The target was S-protein homolog 30, from Brassicaceae.

Target sequence: MLVTITCFGLNQACIKNHVVILNLLAPGRILEYHCYSNVDDLGVKRLDFNATPFTIKFHDEIPNLTKWNCILRQGPNNSMEYSYDVEVYKAGPRLIPRCGQLRAWAARIDGIYFARKYNTPLKRVLFWNK

Starting antibody Fv: VH: QVQLVQSGAEVKKPGSSVKVSCKASGYTFREYVIEWVRQAPGQGLEWMGIINPKYDKKDYNQRFKGRVTITADESTSTAYMELSSLRSEDTAVYYCARAFVYALGALDLWGQGTLVTVSS VL: DIVMTQTPLSLSVTPGQPASISCRSSQSLLFDEDEYLLHWYLQKPGQSPQLLIYEASDRASGVPDRFSGSGSGTDFTLKISRVEAEDVGVYYCMQALQEPPTFGQGTKLEIK

Predicted starting complex, target first:
Amino acid sequence: MLVTITCFGLNQACIKNHVVILNLLAPGRILEYHCYSNVDDLGVKRLDFNATPFTIKFHDEIPNLTKWNCILRQGPNNSMEYSYDVEVYKAGPRLIPRCGQLRAWAARIDGIYFARKYNTPLKRVLFWNK
Amino acid sequence: QVQLVQSGAEVKKPGSSVKVSCKASGYTFREYVIEWVRQAPGQGLEWMGIINPKYDKKDYNQRFKGRVTITADESTSTAYMELSSLRSEDTAVYYCARAFVYALGALDLWGQGTLVTVSS
Amino acid sequence: DIVMTQTPLSLSVTPGQPASISCRSSQSLLFDEDEYLLHWYLQKPGQSPQLLIYEASDRASGVPDRFSGSGSGTDFTLKISRVEAEDVGVYYCMQALQEPPTFGQGTKLEIK
């Protein structure tokens, strides 16, 4: 899903932050993901290739403390032999909460891709661990 | 209308205190931080401190520690900065400013400034 | 404290010509993977500062697209593609990564 946030007025509510997980591996390949924060653990889930992305929507719980991690797994014949525990979101420094942040993470065969702005290309930032 | 309106100019003697008010309107006061910045005549900008009204949490520039007190009153949507033991070098325009919600620490809304003159 | 150094401190520009202002920090302003906590303000004569550019390169609401910001790490640049009379004032860069947030000395822009 492509969401564009291009114009912010002075009277704007603090829009929730979004972490987005995409499976861009290959047809028939499942992405296993396990996302958790300081407070919540969302459990192990599975995402089919090119399915609707998984999205976490949240406000920072306490200024400068909110953190989200997602353990991503994939492999040939759904072996799940490749993995990475990704810090997918971190709250800002100082006493200032973040609003309207995007963290888009995509699993591909050759690595893990990332973008933090809508309408920008995903770039590989991590290589899978075995 | 989204704005920050500050109290009027003040003339103070050395050793006294000043309390500057900053009234917010047109937005949800408790959801934004307020930061205080001053500017001596002909000089640049100097950060004084921050308050997060939602959690009543504050931090100050160490240069002013012990002399600056920042408070907020949610019922009136007003932030306050009090500077004690005033000296002539405290003569400045004092600004309150609000942080932009989509960028960390960017000050997107500023009060009109309050001139505080410290003279004997 | 993070020291912010602006160059030049004064700039005199013919209307319609470009202008460029440099801001250097004493340490990297990278917070997250490519998030730089560097902001630019313009203080027009007799006015409060106003936000121009946030996070190095993003324009604030209502800021004309002749203003652009760029840079990374410790080196940042504000550019005005064609200076207009309303652009006169003092330009400040500010780091918001560490307390205390600190400002550059300012760059005064005048029309020749």
């Amino acid at each position: 899903m492509l969401v564009t946030i291009t114009c912010f007025g002075l009277n704007q509510a603090c829009i929730k932050n979004h972490v987005v997980i995409l499976n861009l591996l290959a047809p028939g390949r499942i992405l296993e993901y396990h996302c958790y924060s300081n407070v919540d653990d969302l459990g192990v889930k599975r995402l089919d290739f090119n399915a609707t992305p998984f999205t976490i929507k949240f406000h920072d719980e306490i200024p400068n403390l909110t953190k989200w991690n997602c353990i991503l797994r994939q492999g040939p014949n759904n072996s799940m032999e490749y993995s990475y525990d990704v810090e997918v979101y971190k709250a800002g420094p100082r006493l200032i909460p973040r609003c309207g942040q995007l963290r888009a993470w995509a699993a591909r065969i050759d690595g893990i891709y990332f973008a933090r702005k809508y309408n920008t290309p995903l770039k590989r930032v991590l290589f899978w661990n075995k | 209308q989204v704005q920050l309106v500050q109290s009027g100019a003040e003339v103070k003697k050395p050793g006294s205190s000043v309390k500057v008010s900053c009234k917010a309107s047109g937005y949800t006061f408790r959801e934004y931080v307020i930061e205080w910045v001053r500017q001596a005549p002909g000089q640049g900008l100097e950060w004084m401190g921050i308050i997060n009204p939602k959690y009543d949490k504050k931090d100050y520039n160490q240069r002013f520690k012990g002399r600056v007190t920042i408070t907020a009153d949610e019922s009136t949507s007003t932030a306050y900065m009090e500077l004690s033991s005033l000296r002539s070098e405290d003569t400045a325009v004092y600004y309150c400013a609000r942080a932009f919600v989509y960028a960390l620490g960017a000050l997107d809304l500023w009060g009109q400034g309050t001139l505080v003159t410290v003279s004997s | 404290d993070i020291v912010m150094t602006q160059t030049p401190l004064s700039l005199s520009v013919t209307p319609g010509q470009p202008a460029s202002i440099s801001c250097r920090s004493s340490q990297s302003l990278l917070f997250d993977e490519d998030e730089y906590l560097l902001h630019w303000y313009l203080q027009k004569p007799g006015q409060s500062p106003q936000l121009l550019i946030y996070e190095a390169s993003d324009r604030a609401s209502g800021v004309p697209d002749r203003f652009s910001g760029s840079g990374s790490g410790t080196d940042f640049t504000l550019k005005i593609s064609r200076v207009e009379a309303e652009d006169v004032g003092v330009y400040y860069c500010m780091q918001a990564l560490q307390e205390p947030p600190t400002f550059g000395q300012g760059t005064k822009l005048e029309i020749k």

The structures and outcomes reported here were computed with a structural model, so they are plausible predictions that no measurement has confirmed.

## Variant 1: VL Glu99 to Asn

VL Glu99 (numbered sequentially along its chain, like every residue here) sat in CDR-L3, where it lay against target Arg94 and formed a salt bridge with it. Mutation to Asn left the ranking essentially unchanged, and the starting design remained the running best. Asn kept the packing and replaced the salt bridge with a hydrogen bond, suggesting that a neutral polar partner was enough here.

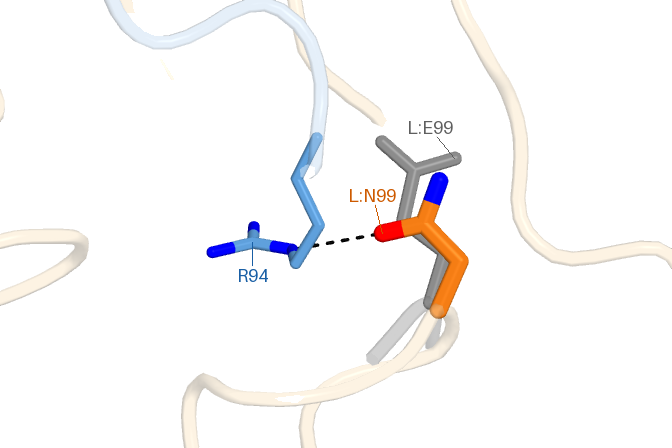
VL Glu99 to Asn beside target Arg94, with the old side chain in gray, the new one in orange and the target in blue. The close-ups each come from a single predicted structure, whose polar contacts are dashed; the text counts only contacts that most of the models share.

## Variant 2: VL Pro101 to Val

VL Pro101, also in CDR-L3, rested against the same target Arg94. The Val variant ranked higher and became the running best. Val only grazed Arg94, while VL Asp32 gained a contact with target Lys90. These contacts did not clearly explain the improvement, although removing the proline may have let the loop settle differently.

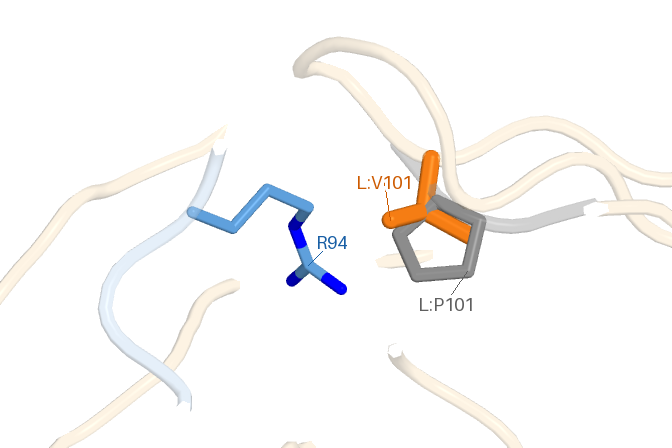
VL Pro101 to Val, shown with target Arg94.

## Variant 3: VL Glu33 to Ile

In the running best, VL Glu33 of CDR-L1 had no lasting contact with the target. Ile was predicted to stabilize the complex and was carried forward.

The new side chain packed against target Trp105, Phe114 and Val125, a hydrophobic patch on the strands that probably suited a branched hydrocarbon better than a carboxylate. Nearby charges also changed partners. VL Asp32 and Asp34 lost their salt bridges to target Arg116, while VL Asp34 paired with target Lys123 and VL Glu35 with target Arg103.

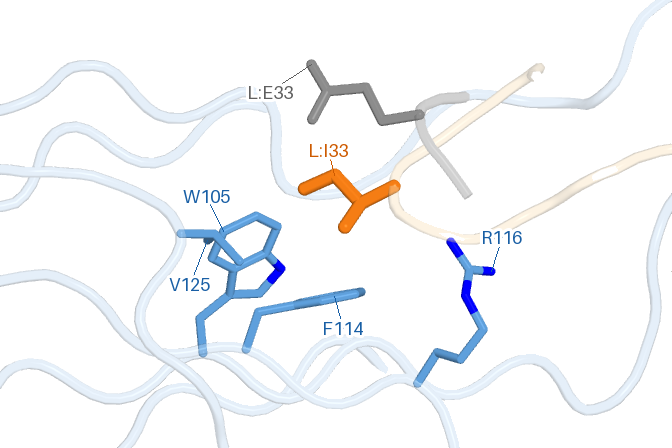
VL Glu33 to Ile among target Trp105, Phe114, Arg116 and Val125.

## Variant 4: VH Val33 to Pro

VH Val33, in CDR-H1, touched Ile96 in a target loop. With Pro there, the design was predicted to bind more tightly, and it became the running best. Pro reached both Ile96 and Pro97 of the target. VH Val101 also gained contact with target Pro97, and VH Tyr102 with target Ile15. The compact ring probably fitted this nonpolar stretch closely, and it may have steadied CDR-H1 as well.

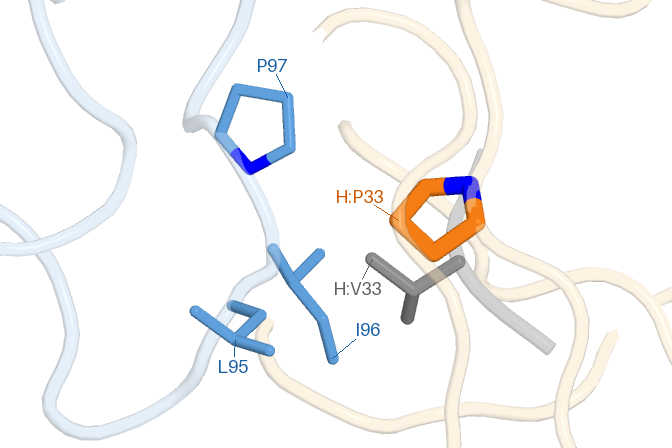
VH Val33 to Pro beside target Leu95, Ile96 and Pro97.

## Variant 5: VH Pro33 to Ile

This mutation exchanged the ring lying against target Ile96 and Pro97 for a larger, branched side chain. The variant ranked far lower, so Pro stayed. Ile touched the same two residues, but VH Tyr55, Asp59 and Ala99 lost their respective contacts with target Pro63, Leu95 and Ile96. Although VH Lys57 picked up target Pro63, the extra bulk seemed to disturb the surrounding fit.

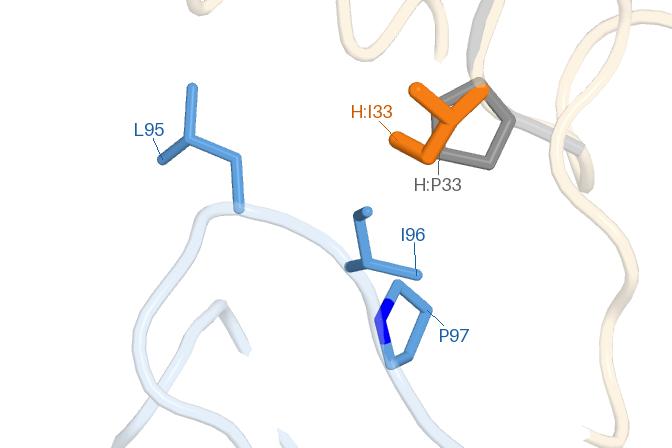
VH Pro33 to Ile, with target Leu95, Ile96 and Pro97.

## Variant 6: VH Pro33 to Trp

An aromatic side chain next took the place of VH Pro33 against target Ile96 and Pro97. The mutation was computed to be strongly unfavorable and was dropped. Trp kept both contacts and added target Leu95, but VH Ile50 and Lys57 lost their packing against that leucine, and VH Asn52 lost its hydrogen bond to the leucine's backbone. The indole probably gained its contact by displacing those of CDR-H2.

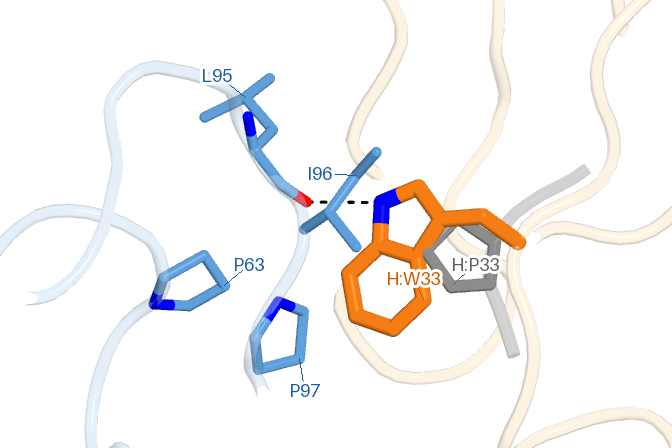
VH Pro33 to Trp near target Pro63, Leu95, Ile96 and Pro97.

## Variant 7: VH Asp59 to Trp

VH Asp59, in CDR-H2, lay against target Leu95. The Trp variant was predicted to bind more weakly, and Asp was retained. Despite its large nonpolar surface, Trp made only marginal contact with Leu95. The ring may have been unable to turn toward the leucine from this position.

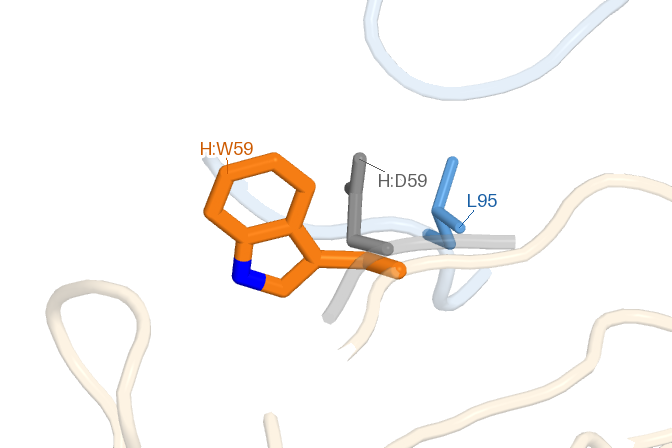
VH Asp59 to Trp alongside target Leu95.

## Variant 8: VH Ala99 to Tyr

The small VH Ala99 of CDR-H3 contacted target Ile96. Tyr was predicted to destabilize the complex and was not kept. It packed against target Ile96 and Pro97 and hydrogen-bonded to the backbone of the latter. However, VH Pro33 and Ile50 both lost target Ile96, and the hydrogen bond from VH Asn52 to target Leu95 disappeared. The likely cause was crowding around a loop that was already well covered.

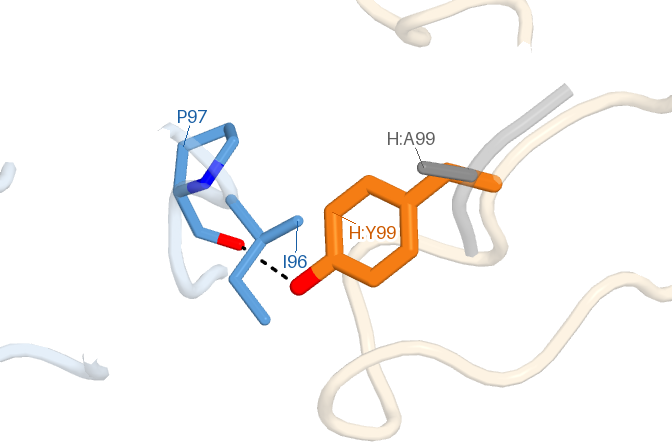
VH Ala99 to Tyr, shown with target Ile96 and Pro97.

## Variant 9: VH Pro33 to Leu

VH Pro33, the partner of target Ile96 and Pro97, was mutated to Leu, which branches farther from the backbone than Ile. Predicted binding was much weaker, and the running best stood. Leu touched target Leu95, Ile96 and Pro97, while VH Ile50, Tyr55 and Ala99 lost target Leu95, Pro63 and Ile96, respectively. Together with the Val, Ile and Trp results, this suggested a site with little spare room and a possible preference for proline's constrained backbone.

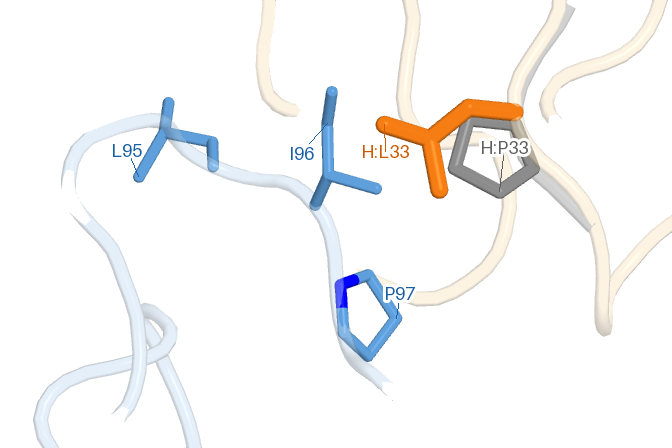
VH Pro33 to Leu beside target Leu95, Ile96 and Pro97.

## Variant 10: VH Ile50 to Leu

In CDR-H2, VH Ile50 touched both Leu95 and Ile96 of the target. Its isomer Leu ranked about level with the running best, which kept Ile. Leu held on to Leu95 but no longer reached Ile96. That loss may have mattered little because VH Pro33 and Ala99 also covered target Ile96.

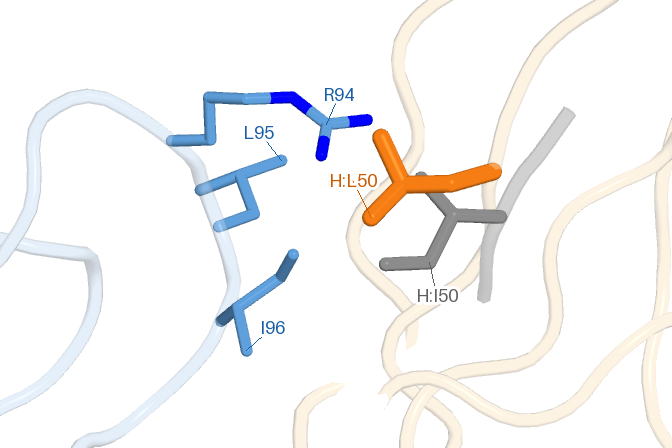
VH Ile50 to Leu near target Arg94, Leu95 and Ile96.

## Variant 11: VL Ile33 to Asp

VL Ile33 covered target Trp105, Phe114 and Val125, and its backbone hydrogen-bonded to target Arg116. Putting Asp there was computed to be unfavorable, so Ile remained. Asp made no steady target contact, and VL Phe31 lost its backbone hydrogen bond to target Lys90. VL Asp32 and Asp34 regained their salt bridges to target Arg116, apparently without making up the difference. Both acidic residues tried here ranked below Ile, which pointed to the value of covering the hydrophobic patch.

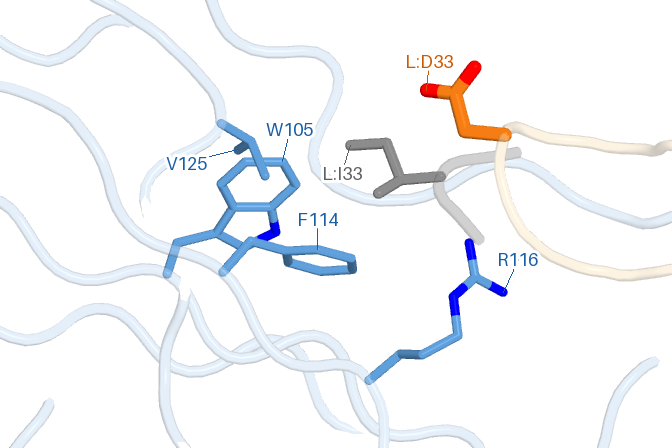
VL Ile33 to Asp, with target Trp105, Phe114, Arg116 and Val125.

## Variant 12: VL Glu99 to Asn

The mutation from variant 1 was repeated on the current running best, where VL Glu99 still packed against target Arg94 and formed a salt bridge with it. It was computed to be roughly neutral, and Glu stayed. Asn again touched Arg94 and hydrogen-bonded to it. The charge seemed dispensable in both backgrounds, perhaps because VH Glu35 also paired with that arginine.

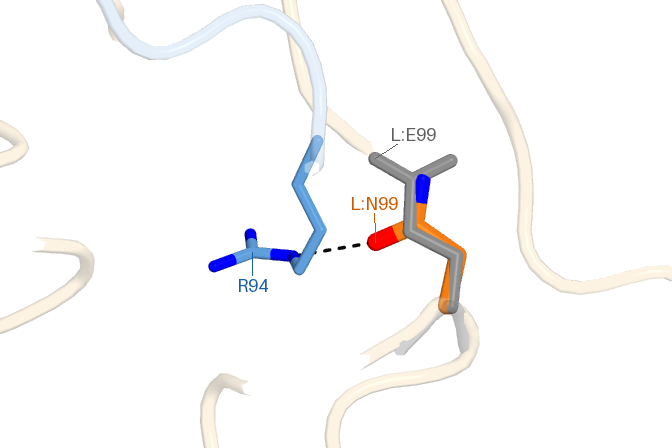
VL Glu99 to Asn next to target Arg94.

## Variant 13: VL Ala96 to Tyr

VL Ala96, in CDR-L3, only brushed target Pro93 and Arg94. With Tyr, the design ranked lower and was set aside. Tyr hydrogen-bonded to target Arg94 and packed against it and target Ile96, while VL Val101 lost its contact with Arg94. The contacts alone did not account for the drop, though the ring may have crowded the arginine.

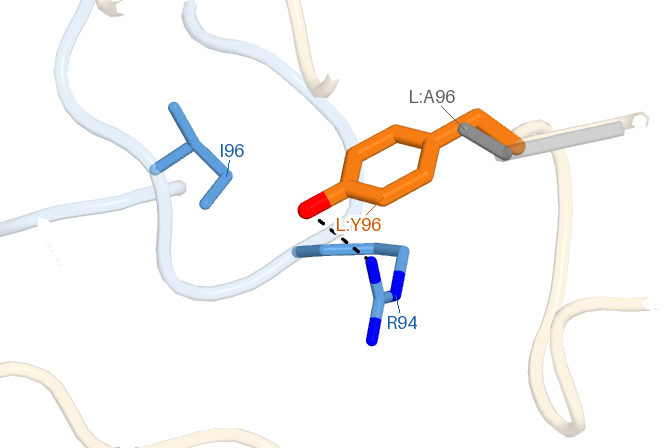
VL Ala96 to Tyr alongside target Arg94 and Ile96.

## Variant 14: VH Asp108 to Tyr

VH Asp108, in CDR-H3, had no persistent target contact. The mutation to Tyr was predicted to destabilize the complex, so the running best was unchanged. Tyr reached target Leu10, but VH Tyr102 lost target Ile15, and VL Asp34 lost its salt bridge to target Lys123. Other contacts formed in CDR-L1, leaving the cause uncertain. Asp may have helped to hold CDR-H3 in shape.

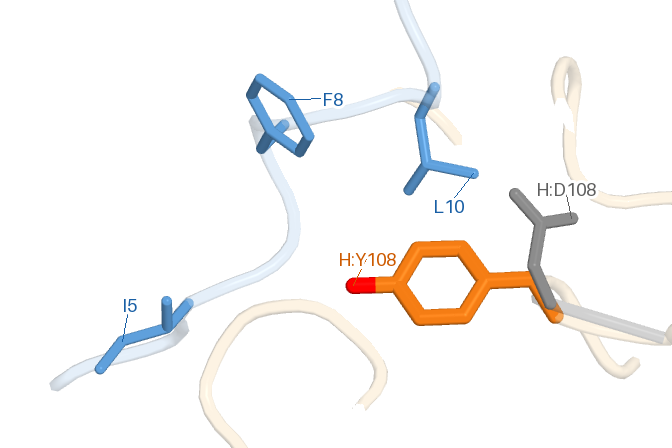
VH Asp108 to Tyr near target Ile5, Phe8 and Leu10.

## The overall best and what the predictions favored

The best design was variant 4, which carried VL Pro101 to Val, VL Glu33 to Ile and VH Val33 to Pro. It ranked far higher than the start, and its interface was modelled with confidence.

Final sequence: VH: QVQLVQSGAEVKKPGSSVKVSCKASGYTFREYPIEWVRQAPGQGLEWMGIINPKYDKKDYNQRFKGRVTITADESTSTAYMELSSLRSEDTAVYYCARAFVYALGALDLWGQGTLVTVSS VL: DIVMTQTPLSLSVTPGQPASISCRSSQSLLFDIDEYLLHWYLQKPGQSPQLLIYEASDRASGVPDRFSGSGSGTDFTLKISRVEAEDVGVYYCMQALQEPVTFGQGTKLEIK

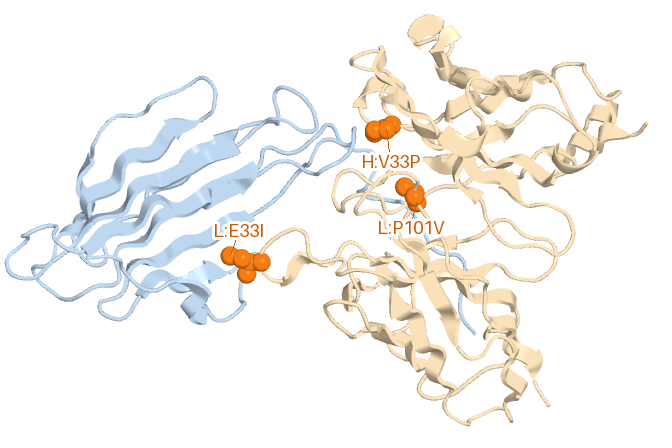
The final complex, with the target in pale blue, the binder in pale orange and the side chains that differ from the start as orange spheres.

The predictions favored a close fit around the target loop from Gly92 to Cys99. Its nonpolar Leu95, Ile96 and Pro97 were best met by Pro at VH 33, a small Ala at VH 99 and Ile or Leu at VH 50, with VH Asn52 hydrogen-bonding to the target backbone. On the strands, target Trp105, Phe114 and Val125 favored a hydrophobic residue, Ile, at VL 33.

Acidic side chains met the target's basic ones: VH Glu35 paired with Arg94, VL Glu35 with Arg98 and Arg116, VL Asp34 with Lys123 and VL Asp58 with Lys117, though none of these positions was varied. Beside target Arg94, VL 99 accepted either Glu or Asn, and VL 101 favored Val over Pro.

The predictions argued against an acid at VL 33, against large aromatics at VH 59, VH 99, VH 108 and VL 96, and most strongly against Ile, Leu or Trp at VH 33. Bigger side chains often gained contacts of their own while their neighbors lost some, so the favored choices were those that preserved the surrounding fit.